Interviewer: The target is a fatty acid-binding protein from Echinostomatoidea: MTALIGEWEAVGHENLTAILAEIGTPEQVQRDVQGMRIRVTLDIQANEIFVRQSFDDKSFENTFVLGKEMQELTPDGRIVLATVTLESDIKLSHKQKHGFTETTIIRELVDDQMVTTFRIHDSTAKIYYKRIGDPQDTEKHFLHNVTDEDEEFEILSAEPE

The starting nanobody, numbered sequentially along its chain, is: QVQLVETGGGLVQAGGSLRLSCAASGSIFSIQAMGWFRQAPGKEREFVATISWIFGRAYYADSVKGRFTISRDNGKNMVYLQMHSLKPEDTAIYYCAARERQRGTGRITFDYWGQGTQVTVSS

Computed backbone of the complex, before any changes:
Amino acid sequence: MTALIGEWEAVGHENLTAILAEIGTPEQVQRDVQGMRIRVTLDIQANEIFVRQSFDDKSFENTFVLGKEMQELTPDGRIVLATVTLESDIKLSHKQKHGFTETTIIRELVDDQMVTTFRIHDSTAKIYYKRIGDPQDTEKHFLHNVTDEDEEFEILSAEPE
Amino acid sequence: QVQLVETGGGLVQAGGSLRLSCAASGSIFSIQAMGWFRQAPGKEREFVATISWIFGRAYYADSVKGRFTISRDNGKNMVYLQMHSLKPEDTAIYYCAARERQRGTGRITFDYWGQGTQVTVSS
Repeated sequence: MTALIGEWEAVGHENLTAILAEIGTPEQVQRDVQGMRIRVTLDIQANEIFVRQSFDDKSFENTFVLGKEMQELTPDGRIVLATVTLESDIKLSHKQKHGFTETTIIRELVDDQMVTTFRIHDSTAKIYYKRIGDPQDTEKHFLHNVTDEDEEFEILSAEPE
Repeated sequence: QVQLVETGGGLVQAGGSLRLSCAASGSIFSIQAMGWFRQAPGKEREFVATISWIFGRAYYADSVKGRFTISRDNGKNMVYLQMHSLKPEDTAIYYCAARERQRGTGRITFDYWGQGTQVTVSS
């Protein structure tokens, strides 16, 4: 099991505004995020990883098959082609392709903190997280547990700009 | 539990404009994105546009880029599709959809659907 599995709360960040600006986030949102409680839940079962990203009381949930390129709707509303790879027990790579632009997200255990590094073009940002518990309410989100017949659509012309 | 109601459809001449509205009600706090889809007679339902709930980022199908604009009013729980330069090919039933959470297949999913509103563009 990877050491990154857990529920994590942000305790600091560096240069987050620059990354939010690079991905086209409105300026008011850039300011609002500075004061939000940011949490990440990571859980892994078999070859799947569940990621919950919370901004105050709102959450964005995605489940990925490790190593498989898949569509992802990001919290900031981009539709990207994402590949998530477990590099080691302490390092997770999450690449996002949006047009000719690639965003790289590295989640890595450094001492007792998870450090998430965002990189796009020449901009780099970091978020530092402390562990606050084990993942909660995740079982139903793994792909091998989905039994619902909800309508699902591939967004066939969601091309990156 | 979310209910979606579309309005604004109708008959319009080619080159004309229409504005579709979608009202969301029920347990809407957890909605993360909304969108518009359409289905022409004898064809599969296809994506038209989507907008993220919090940040307002919009995406469009290639066939409507530059002609259609999706927007939202969070205070009224409304999403709009402003359509300009309409073509006979745009004739379809237009559906509003909402995404509460990603489910299970690695595709973008929409959990709730309206009943649709007819748009007919005459030549």

All structures and binding effects here are computed predictions, and experiments might show something different.

The first step is Phe110Val, in the binder's CDR3. What happens?

Designer: It is expected to be a weaker binder. Phe110 only grazes target Glu151, and the valine variant cannot be placed reliably, so the contacts don't explain the loss. The starting design remains the parent, the best so far, on which the next mutation is made.

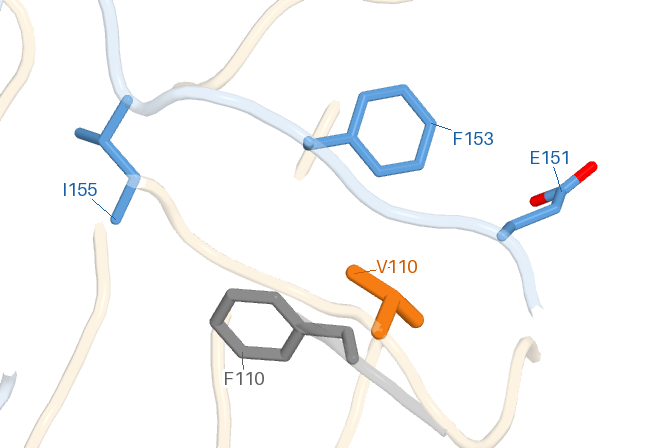
Phe110Val laid onto the parent's pose, with the old side chain gray, the new one orange, and target Glu151, Phe153 and Ile155 blue. Each close-up shows one of several predicted models, with close polar atoms joined by dashes; the text counts only contacts that most of the models share.

Interviewer: What about Arg101Asn, in the same loop?

Designer: This is expected to be a stronger binder, and it becomes the parent. Arginine rests against target His141 but sits near the positive Lys140. Asparagine just brushes target Ser59 and Glu61. Relief of repulsion may help, as may new backbone hydrogen bonds from binder Phe29 to target Lys58 and binder Thr105 to target Glu152.

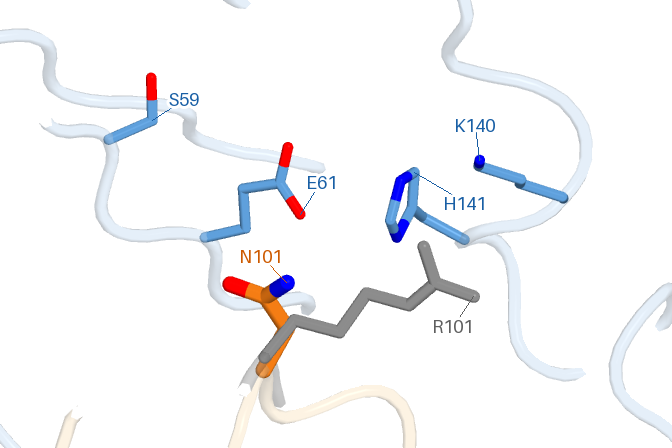
Arg101Asn with target Ser59, Glu61, Lys140 and His141.

Interviewer: And Arg99Lys, also in CDR3?

Designer: A weaker binder is expected, so arginine stays. Its light contacts with target Glu61, Asn62 and Leu73 give way to packing on Leu73 alone, while binder Arg57 loses a hydrogen bond to the target's Asp76 backbone. Keeping the charge apparently doesn't preserve the surrounding fit.

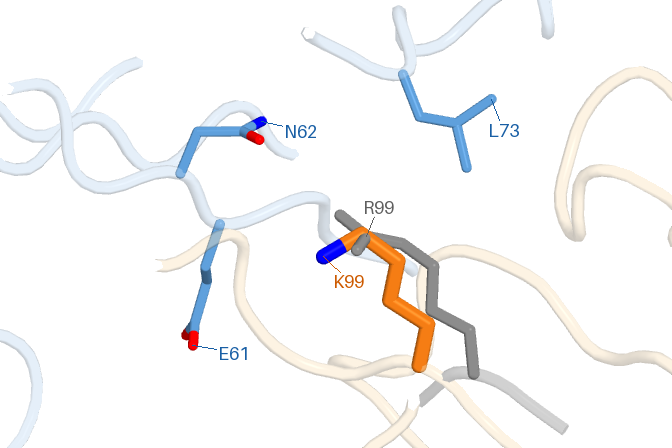
Arg99Lys with target Glu61, Asn62 and Leu73.

Interviewer: How does Ile108Val fare?

Designer: It is expected to be a much weaker binder and is dropped. This CDR3 isoleucine nestles among target Gln71, Glu72, Leu73, Ile79 and Ile155, and its backbone bonds to that of target Phe153. Valine gives no dependable pose, but being one carbon smaller, it may underfill this site.

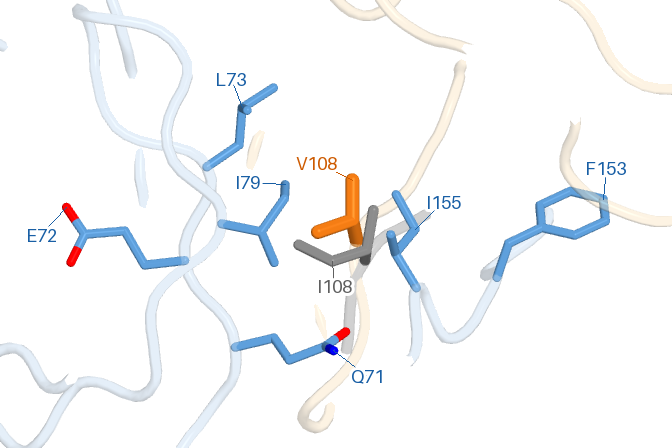
Ile108Val with target Gln71, Glu72, Leu73, Ile79, Phe153 and Ile155.

Interviewer: What does Thr105Phe do in CDR3?

Designer: The variant is expected to be a weaker binder, so the parent stands. Threonine hydrogen-bonds to target Glu152, including through the backbone. Phenylalanine instead lies against target Thr63 and Leu143, and that packing probably fails to repay the lost bonds.

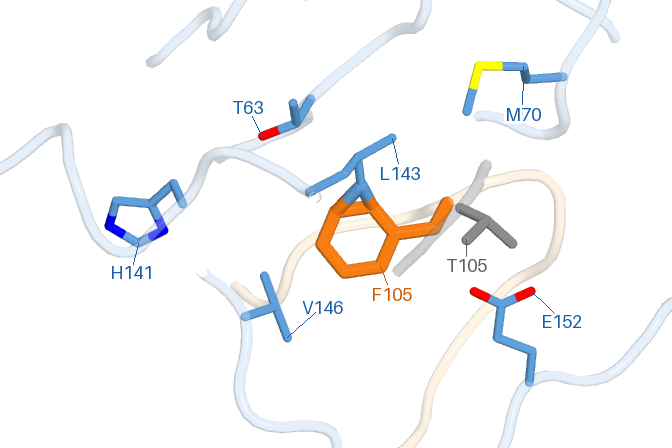
Thr105Phe with target Thr63, Leu143 and Glu152.

Interviewer: Back at binder position 110, what about Phe110Met?

Designer: A much weaker binder is expected, and phenylalanine stays. It has only glancing contact with target Glu151 and Ile155, and the methionine variant's placement is uncertain. Since valine also loses, the ring may support the shape of CDR3 itself.

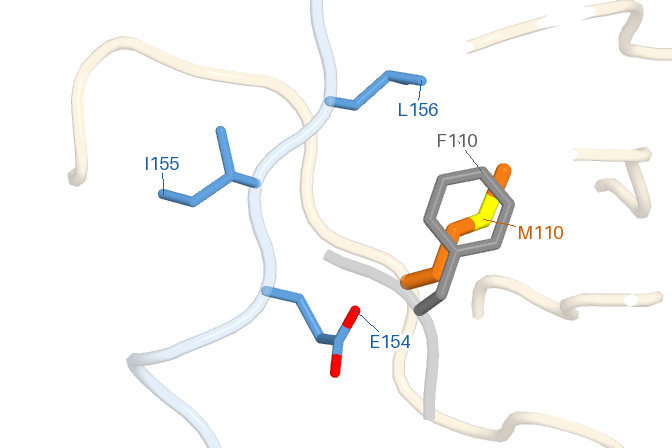
Phe110Met with target Glu154, Ile155 and Leu156.

Interviewer: The next step is Ala58Asn, in CDR2.

Designer: That too is expected to be a much weaker binder and is discarded. Alanine scarcely reaches target Glu161, and no trustworthy pose emerges for asparagine. The contacts leave this result unexplained.

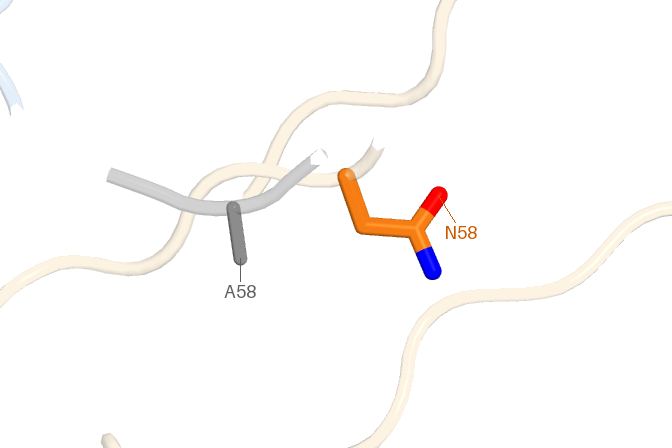
Ala58Asn, with no target residue close enough to be drawn.

Interviewer: And Arg107Leu, in CDR3?

Designer: It is expected to be a stronger binder and is carried forward. Arginine lies along target Phe153 and Glu154. Leucine keeps both contacts, adds target Gln71 and Glu152, and makes a backbone hydrogen bond to Glu152. A compact hydrophobic side chain seems to fit better here, despite the acidic neighbors.

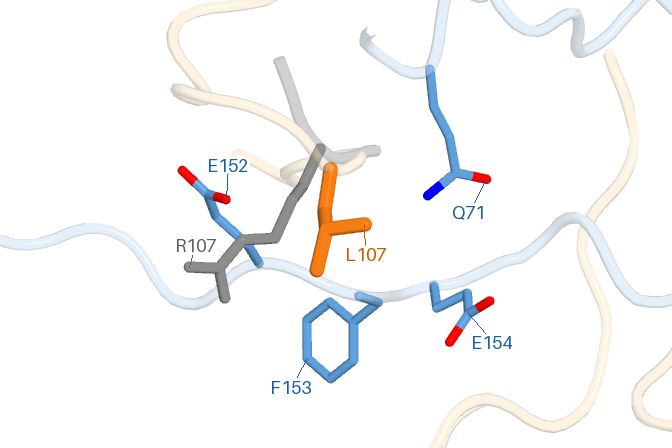
Arg107Leu with target Gln71, Glu152, Phe153 and Glu154.

Interviewer: What comes of Ile54Val + Asn101Arg + Thr105Arg?

Designer: The combination is expected to be a stronger binder and becomes the parent. In CDR2, Val54 touches target Lys58 and Phe60 more lightly than isoleucine. Arg101 turns faint contacts with target Glu61 and His141 into packing, and hydrogen-bonds to His141. Arg105 keeps the backbone bonds to target Lys68 and Glu152, trading threonine's other Glu152 bond for one to the target's Leu143 backbone.

No single mutation can take the credit, but arginine's return shows that a good design can accommodate it at position 101.

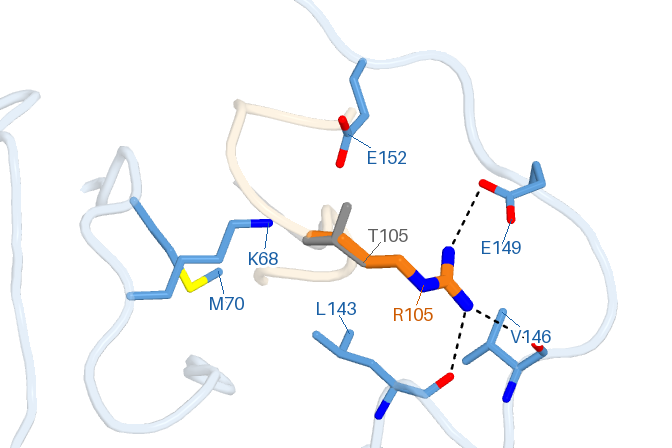
Thr105Arg with target Lys68, Leu143 and Glu152.

Interviewer: How about Ser52Asn, in CDR2?

Designer: The expectation is a weaker binder, so serine stays. Both residues sit against target Gly77, but binder Ile31 loses its backbone bond to target Lys58, and binder Arg101 its bond to target His141. The larger side chain may nudge the loops out of position.

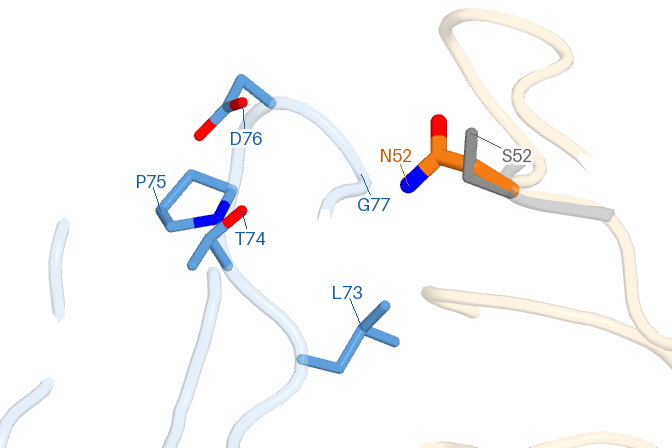
Ser52Asn with target Pro75, Asp76 and Gly77.

Interviewer: What about Arg101Lys + Arg105Thr + Leu107Arg?

Designer: This is expected to be a much weaker binder, and none is kept. Lys101 lacks the hydrogen bond to target His141 and sits near the like-charged target Lys140. Thr105 loses the bond to the target's Leu143 backbone, and Arg107 loses contact with target Gln71. That agrees with the earlier preference for Leu107, though this step cannot apportion the damage.

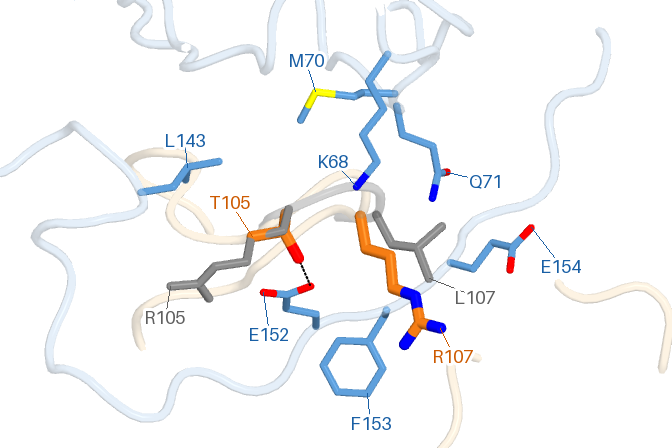
Arg105Thr + Leu107Arg with target Lys68, Gln71, Leu143, Glu152 and Phe153.

Interviewer: And Phe55Tyr, in the binder's CDR2?

Designer: It is expected to be about as strong a binder, and the parent is unchanged. Both rings contact target Thr25, Val29 and Asp76, with tyrosine also reaching Pro26. The added hydroxyl seems tolerated without offering an advantage.

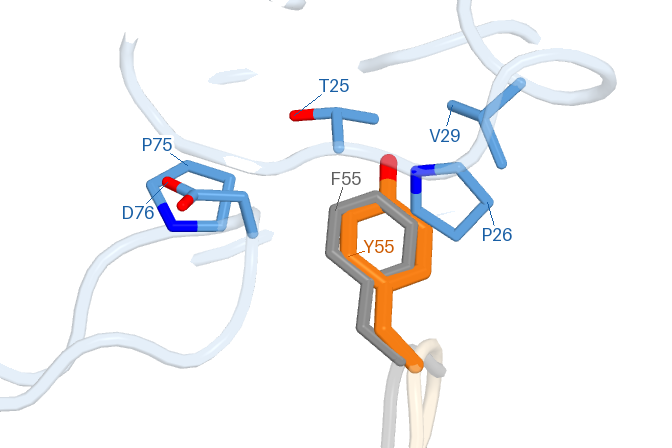
Phe55Tyr with target Thr25, Pro26, Val29 and Asp76.

Interviewer: What does Gln102Leu do in CDR3?

Designer: A much weaker binder is expected, so it is set aside. Glutamine touches target Asn62 and pairs backbone to backbone with target Glu61. Leucine contacts target Asn62 and Thr63 without that bond, and binder Arg101 lets go of target His141. Its branched bulk may displace this part of the loop.

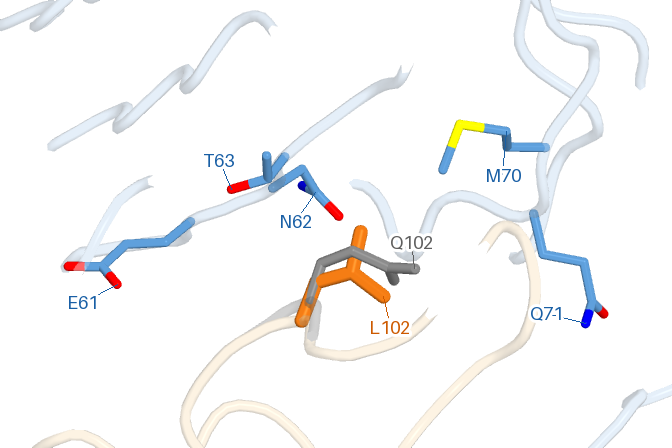
Gln102Leu with target Glu61, Asn62 and Thr63.

Interviewer: Next comes Tyr59Thr, in CDR2.

Designer: That is expected to be a weaker binder, and tyrosine stays. It spans target Arg78, Ile79, Ile155 and Ser157, hydrogen-bonding to His98 and the Ile79 backbone. Threonine only skims target Gly77 and Ile79, so it is probably too short to cover this patch.

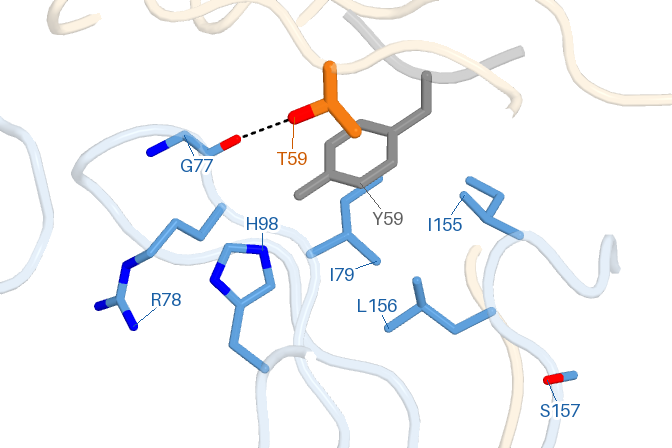
Tyr59Thr with target Arg78, Ile79, His98, Ile155 and Ser157.

Interviewer: How does Arg99Gln + Gln102Ala fare?

Designer: The variant is expected to be a stronger binder and becomes the parent. Gln99 gives up arginine's hydrogen bond to target Asn62 and only brushes Phe60 and Leu73. Ala102 still touches target Asn62 but loses the Glu61 backbone bond. Meanwhile, binder Gln32 in CDR1 gains packing on target Glu61 and a hydrogen bond to its backbone.

Smaller side chains may let the loops resettle, though neither mutation is isolated. Because alanine and leucine both lose the Glu61 bond, that loss alone is unlikely to explain leucine's result.

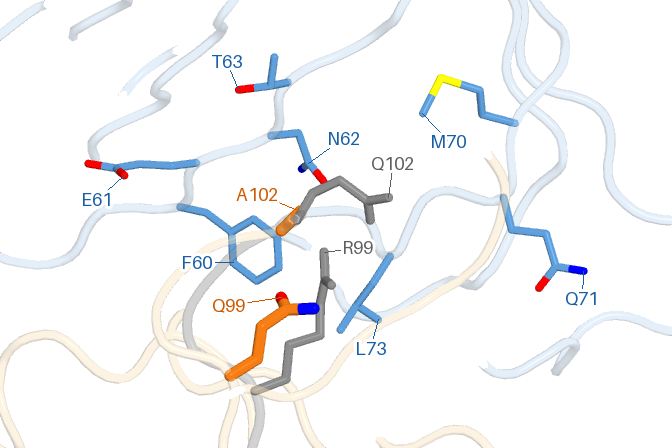
Arg99Gln + Gln102Ala with target Phe60, Glu61, Asn62 and Leu73.

Interviewer: What about Tyr59Glu + Arg103Asn + Phe110Leu?

Designer: It is expected to be a much weaker binder and is dropped. In the parent, Tyr59 covers target Ile79 and Ile155, Arg103 forms a salt bridge with target Asp150, and Phe110 grazes that same aspartate. The variant has no reliable pose. Putting a charge on a hydrophobic patch, removing a salt bridge and replacing the Phe110 ring could each contribute.

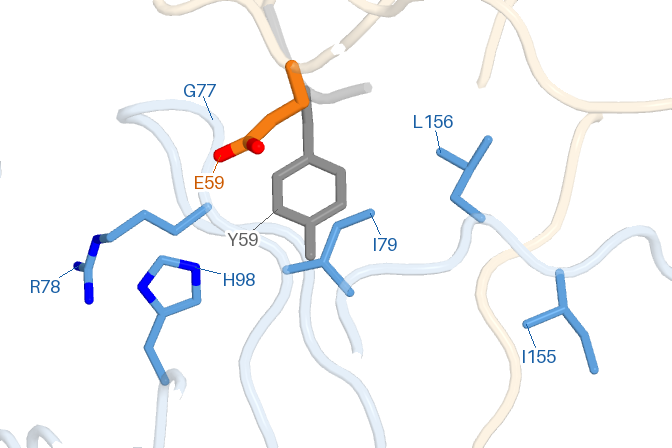
Tyr59Glu with target Arg78, Ile79, His98 and Ile155.

Interviewer: And Arg103Gln alone, in CDR3?

Designer: A weaker binder is expected, so arginine stays. Its packing on target Val146 and salt bridge with Asp150 give way to contact with target Leu143. Neutral glutamine cannot replace the charge pairing, which probably accounts for the loss.

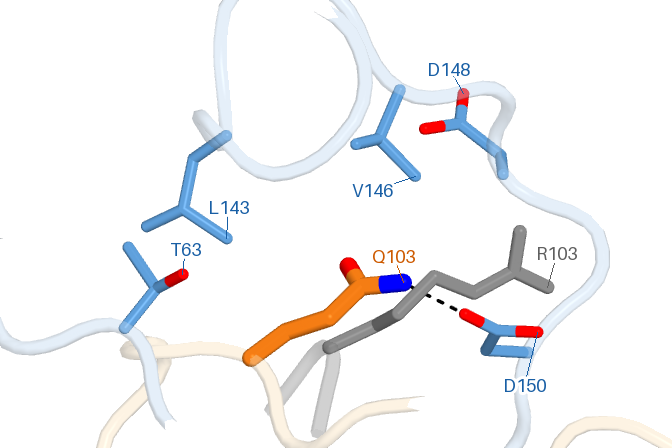
Arg103Gln with target Leu143, Val146 and Asp150.

Interviewer: What happens with Phe55Val in the binder?

Designer: It is expected to be a much weaker binder and is not kept. In this parent, the ring lies against the target's Val29, Val33, Met36, Phe55 and Asp76. Valine reaches only target Pro26 and Asp76. Given that tyrosine is tolerated, this largely hydrophobic site seems to need a large ring.

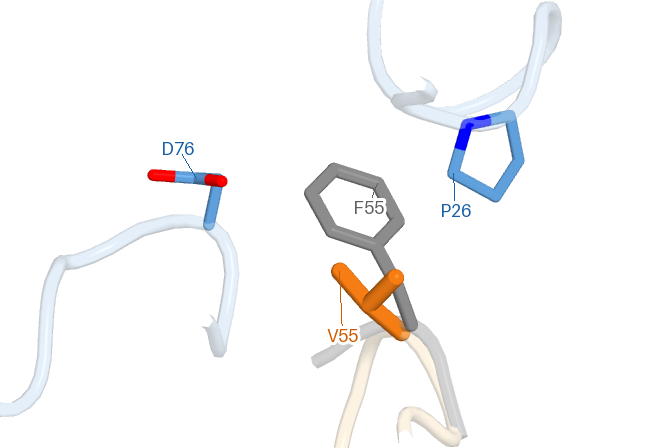
Phe55Val, with the old binder laid onto the new pose beside target Pro26 and Asp76.

Interviewer: Which design is best overall?

Designer: The one carrying Ile54Val + Arg99Gln + Gln102Ala + Thr105Arg + Arg107Leu. It is expected to be a much stronger binder than the start, and its interface is predicted with confidence. Its sequence is: QVQLVETGGGLVQAGGSLRLSCAASGSIFSIQAMGWFRQAPGKEREFVATISWVFGRAYYADSVKGRFTISRDNGKNMVYLQMHSLKPEDTAIYYCAAQERARGRGLITFDYWGQGTQVTVSS

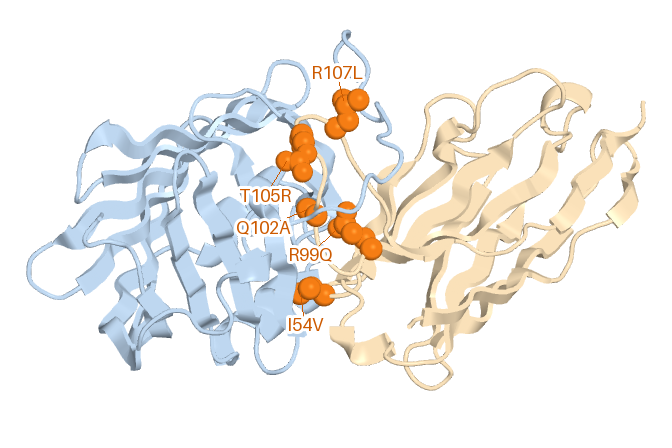
The whole final complex, with the target pale blue, the binder pale orange and side chains that differ from the start as orange spheres.

Interviewer: What does this target want from a binder?

Designer: The predictions favor substantial hydrophobic anchors: an aromatic ring at binder position 55 against target Val29, Val33 and Met36, Tyr59 over target Ile79 and Ile155, and Leu107 and Ile108 between target Gln71 and the stretch from Glu152 to Ile155. Binder framework residues Phe37, Phe47 and Trp113 also cover that stretch, though no step varies them.

Among polar contacts, they favor Arg103 paired with target Asp150, and a residue at binder position 105, such as arginine, that preserves the backbone bond to target Glu152. Binder Gln99 and Ala102 are favored as a pair, while the choice at 101 may depend on its neighbors.

They argue against shrinking the binder's anchors at 55, 59 or 108, neutralizing 103, or introducing lysine at 99, leucine at 102 or phenylalanine at 105. They also favor keeping Ser52 and Ala58 small and Phe110 intact, even though these binder residues touch little of the target.